Target, chicken ovocleidin-17: DPDGCGPGWVPTPGGCLGFFSRELSWSRAESFCRRWGPGSHLAAVRSAAELRLLAELLNASRGGDGSGEGADGRVWIGLHRPAGSRSWRWSDGTAPRFASWHRTAKARRGGRCAALRDEEAFTSWAARPCTERNAFVCKAAA

Starting antibody Fv, with heavy (HC) and light (LC) chains each numbered sequentially: VH: QVQLVQSGAEVKKPGSSVKVSCKASGGTLFSRVVHWVRQAPGQGLEWIGRINANNGITNYNQKFKGRATITADKSTSTAYMELSSLRSEDTAVYYCARLYITGGILRDYWGQGTLVTVSS VL: QIQLTQSPSSLSASVGDRVTITCSASSSVSLLYWYQQKPGKAPKAWIYYASSLFSGVPSRFSGSGSGTDYTLTISSLQPEDFATYYCQQFSGTSATFGGGTKVEIK

All structures and binding outcomes were computed predictions, not measurements.

## Round 1: HC I57N

Introduced into the starting baseline, HC I57N produced no net change in predicted binding and was not kept. In CDR-H2, isoleucine had rested against target E119, whereas asparagine only grazed D118 and E119, suggesting that this packing contributed little.

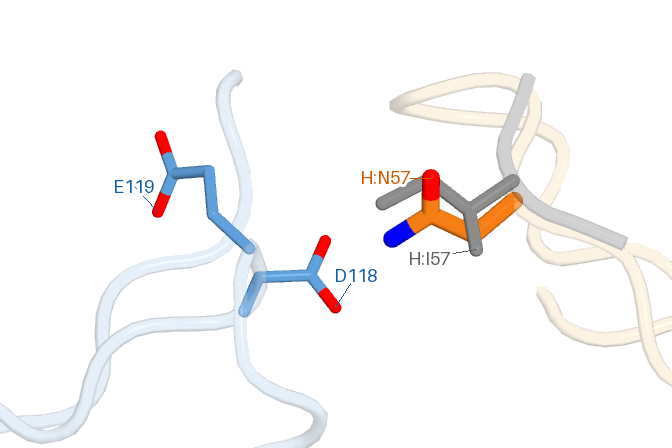
HC I57N near target D118 and E119, with the old side chain gray, the new one orange and target residues blue. These views use one predicted model apiece and draw its polar contacts as dashes; the discussion ignores those that don't recur across predictions.

## Round 2: HC R32M/R50T/L99H

With HC R32M/R50T/L99H, the binder was predicted to rank far below the baseline. In CDR-H1, R32 had lain against target R62; in CDR-H2, R50 had hydrogen-bonded to the target N59 backbone; in CDR-H3, L99 had brushed target A60–R62. No reliable pose emerged, and the loss could not be assigned to one mutation.

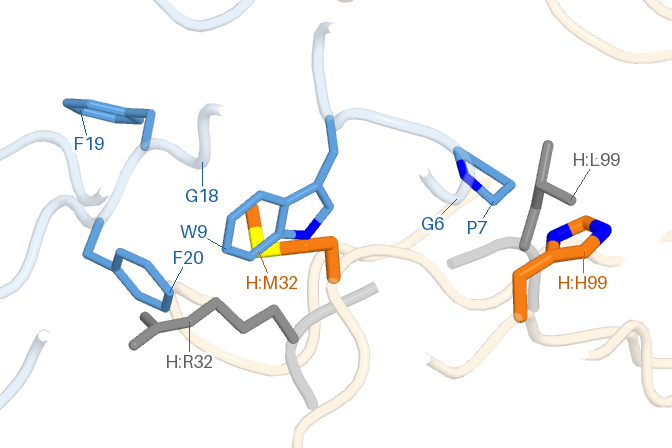
HC R32M and L99H, with the baseline superimposed on the variant's pose, beside target W9, F19 and F20.

## Round 3: HC R107K

With HC R107K included, the binder was expected to track the baseline closely, and arginine was retained. The faint contact between this CDR-H3 residue and target D65 lapsed, apparently at little cost, while contacts elsewhere were both gained and lost.

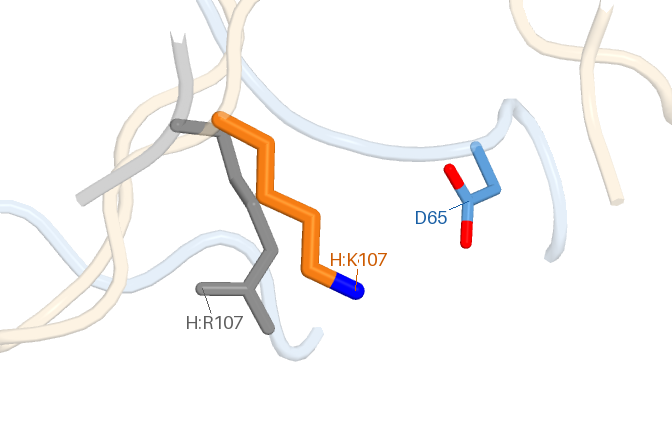
HC R107K and target D65.

## Round 4: LC T93S

When LC T93S was tried, modelled binding dropped sharply. The CDR-L3 threonine had only skimmed target N59 and A121, yet removing its methyl group left no dependable pose. Such light contacts did not explain the loss.

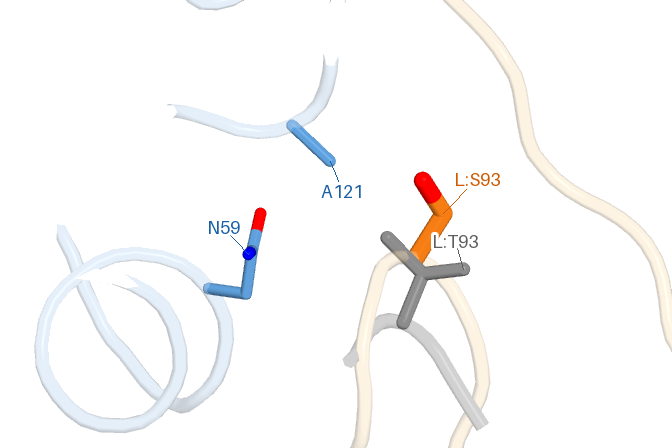
LC T93S with target N59 and A121.

## Round 5: HC Y100T

Introduced into the baseline, HC Y100T produced a large loss in predicted binding. The CDR-H3 tyrosine had hydrogen-bonded to target S21 and packed against S21, G63 and G64. The variant could not be placed confidently, perhaps because threonine was too short to span these two target loops.

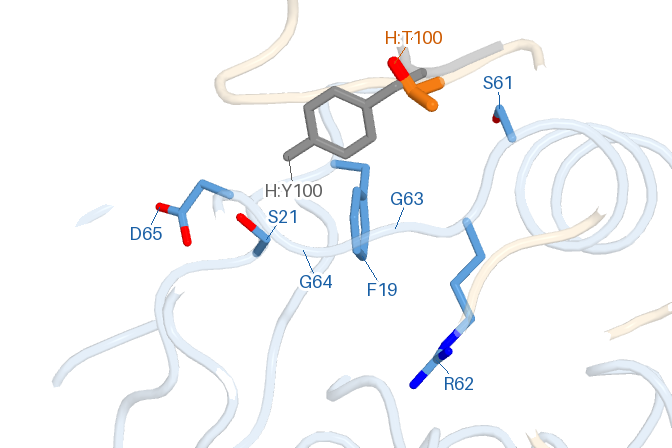
HC Y100T with target F19, S21 and S61–D65.

## Round 6: HC T102V

With HC T102V, the binder ranked far below the baseline in the predictions. The CDR-H3 threonine had leaned on target F19; with valine, the pose became uncertain. Because the two side chains are similar in shape, the hydroxyl may have mattered.

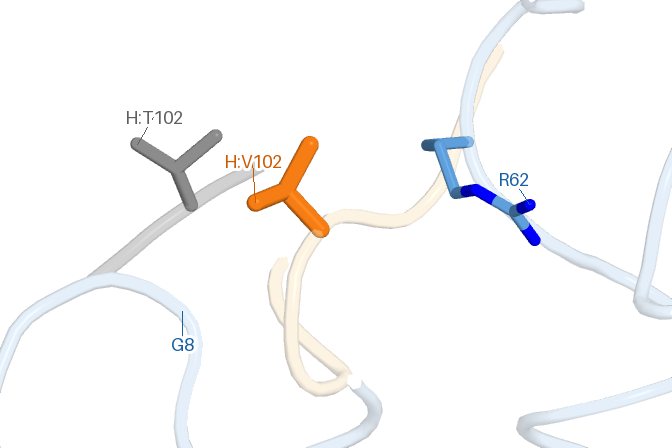
HC T102V, with the baseline superimposed on the variant's pose, beside target G8 and R62.

## Round 7: HC N55R

As long as it carried HC N55R, the binder was expected to underperform the baseline. The CDR-H2 asparagine had hydrogen-bonded to target D118; arginine packed against that residue, formed a salt bridge with it and bonded to its backbone. However, HC N52 lost its own bond to D118, and LC Y49 lost packing with target W9 and L57. These losses may have outweighed the charge pairing.

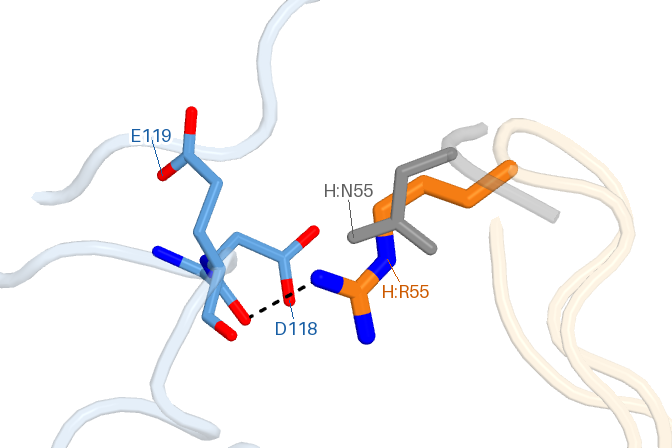
HC N55R with target D118 and E119.

## Round 8: HC G103F

HC G103F was tried, and computed binding fell. Phenylalanine preserved this CDR-H3 position's backbone hydrogen bond with target F19 and added packing against target W9, F20 and W36. Yet the hydrogen bonds from HC Y100 to target S21 and from HC G104 to target P7 disappeared, suggesting that the bulky ring disturbed its own loop.

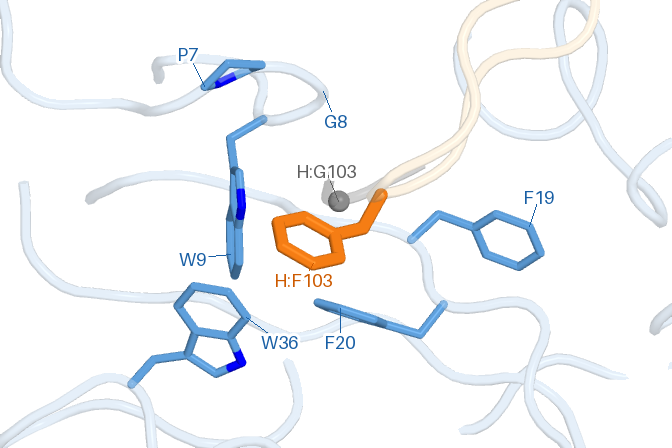
HC G103F with target W9, F19, F20 and W36.

## Round 9: LC S30Y

Placed in the baseline, LC S30Y caused a large predicted loss in binding. The CDR-L1 serine had lightly touched the helical target residues L53 and E56. Tyrosine gave no trustworthy pose, possibly because there was little room beside the helix.

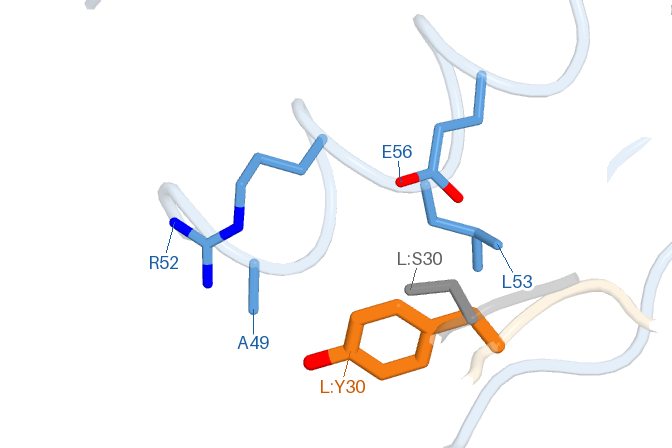
LC S30Y with target A49, R52, L53 and E56.

## Round 10: LC S30K

With LC S30K, the binder was predicted to rank below the baseline. Lysine turned serine's marginal contact with target L53 into packing but formed no salt bridge with nearby E56. Together with the tyrosine result, this suggested a preference for a small residue.

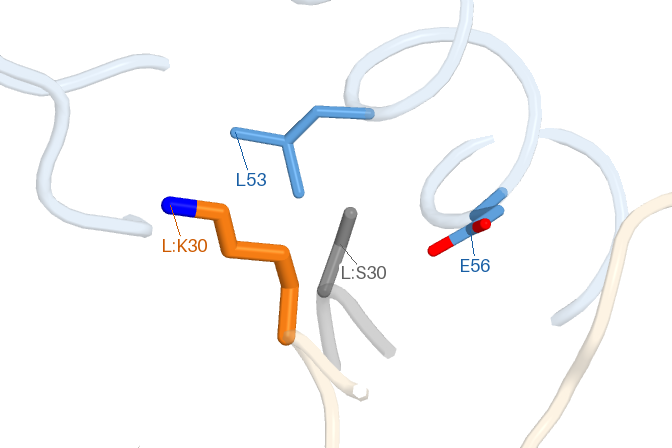
LC S30K with target L53 and E56.

## Round 11: HC G103P

With HC G103P included, the binder was expected to outbind the baseline, and the mutation was carried forward. Proline, which lacks an amide hydrogen, gave up glycine's backbone bond with target F19 and nestled against target G8, W9, G18 and F20. Its compact, nonpolar ring probably suited this aromatic patch and may have stiffened CDR-H3. HC L106 meanwhile lost its packing with target P7 and G8.

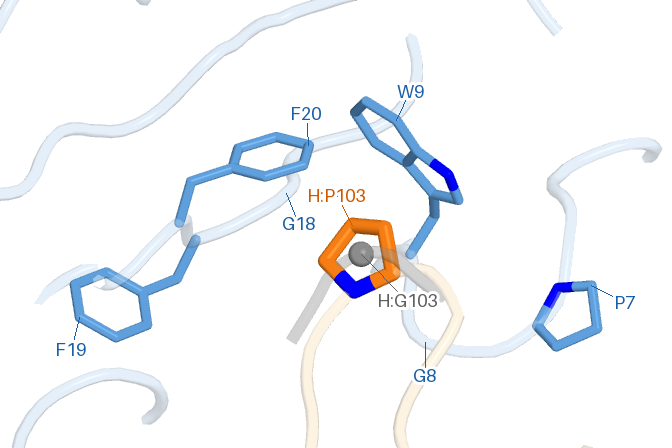
HC G103P with target P7–W9 and G18–F20.

## Round 12: HC S31G/R32Y/T102S

When HC S31G/R32Y/T102S was tried, modelled binding rose, and all three mutations joined the baseline. At HC 31, glycine dropped a slight contact with target R62. In the preceding baseline, HC R32 had contacted target G63 and G70 and formed a salt bridge with E23, but sat near the like-charged target R62; tyrosine instead lay against target G63 and G64. At HC 102, serine exchanged packing with target F19 for a hydrogen bond to its backbone, while HC Y100 gained contacts with target F19 and S21.

Reduced repulsion and a closer CDR-H3 fit were both plausible causes, but no mutation was tested alone.

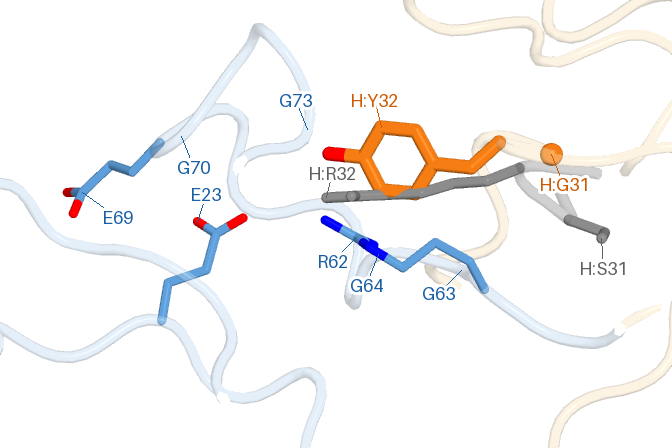
HC S31G and R32Y with target E23, R62–G64 and G70.

## Round 13: HC P103T

Introduced into the baseline, HC P103T produced a large loss in computed binding. Threonine hydrogen-bonded to the target F19 backbone and kept packing with target W9 and F20, but lacked proline's contacts with G8, G18 and W36. HC N54 and N55 also lost their bonds to target D118. Proline's shape and rigidity thus appeared to matter more than hydrogen bonding here.

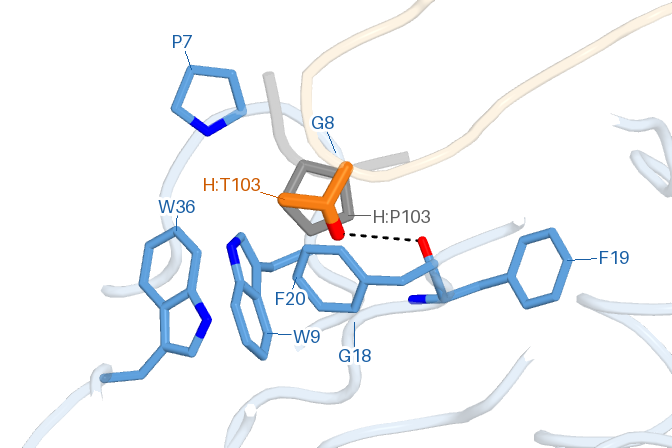
HC P103T with target G8, W9, G18–F20 and W36.

## Round 14: HC L106E

With HC L106E, the binder was predicted to rank above the baseline, which it replaced. In CDR-H3, leucine had only grazed target G8, and glutamate only grazed P7, so direct contacts did not explain the gain. The effect may have been indirect: HC R50 regained its bond to the target N59 backbone, and LC L31 and Y49 gained packing with target V10 and L57, respectively, although other hydrogen bonds were lost.

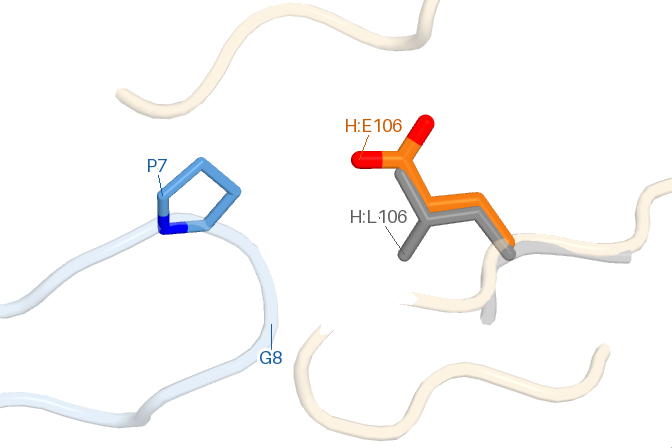
HC L106E with target P7 and G8.

## Round 15: HC I105N

Carrying HC I105N, the binder was expected to perform much like the baseline, which stayed unchanged. Both side chains made only glancing contact with target D65, consistent with a peripheral role for this CDR-H3 position.

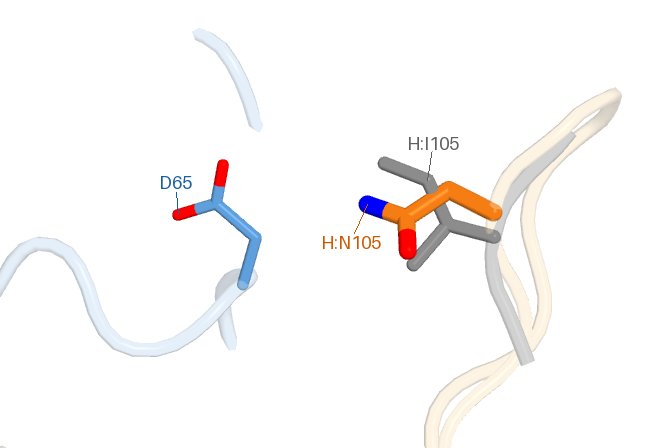
HC I105N and target D65.

## Round 16: HC Y100S

HC Y100S was tried, and predicted binding fell. Tyrosine had covered target F19, S21 and G63–D65 and hydrogen-bonded to S21; serine only packed against G63 and bonded to the G64 backbone. The pose shifted, and HC S102 lost its bond to target F19. As with threonine, a short side chain seemed unable to replace the ring.

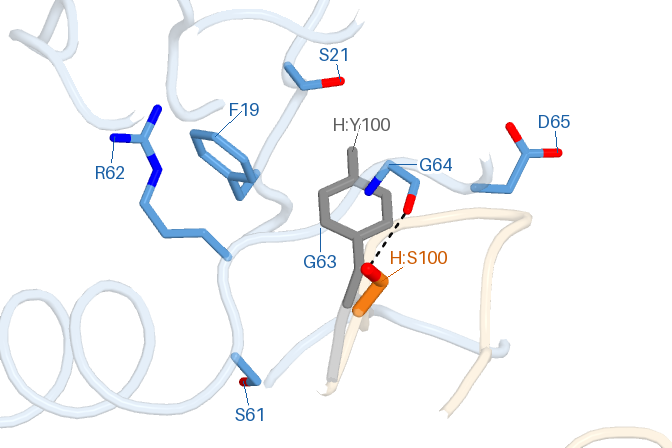
HC Y100S with target F19, S21 and S61–D65.

## Resulting design and target preferences

The best design carried HC S31G/R32Y/T102S/G103P/L106E and was predicted to bind far better than the start, with a confidently modelled interface.

Its sequence: VH: QVQLVQSGAEVKKPGSSVKVSCKASGGTLFGYVVHWVRQAPGQGLEWIGRINANNGITNYNQKFKGRATITADKSTSTAYMELSSLRSEDTAVYYCARLYISPGIERDYWGQGTLVTVSS VL: QIQLTQSPSSLSASVGDRVTITCSASSSVSLLYWYQQKPGKAPKAWIYYASSLFSGVPSRFSGSGSGTDYTLTISSLQPEDFATYYCQQFSGTSATFGGGTKVEIK

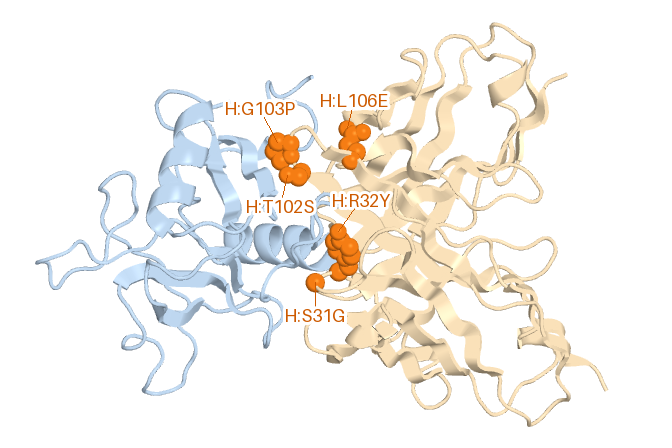
The whole final complex, with the target pale blue, the binder pale orange and mutated side chains as orange spheres.

The predictions favored an interface centered on CDR-H3: tyrosine at HC 100 bridging target S21 and G63–D65, a small hydroxyl-bearing residue at HC 102 beside target F19, and proline at HC 103 against target W9, F20 and W36. Glutamate was preferred to leucine at HC 106. HC G31 and Y32, which met target G63, were supported only jointly with HC S102.

Around this center, HC R50 and N55 hydrogen-bonded to target N59 and D118, respectively. The predictions also favored keeping the small LC S30, now bonded to target E56, and LC T93 against target N59. LC L31, Y48, Y49 and F90, never varied, covered the largely nonpolar surface of target G8–V10, L53, L57 and A60.

The predictions argued against shortening HC 100, valine at HC 102, phenylalanine or threonine at HC 103, arginine at HC 55, large residues at LC 30 and serine at LC 93.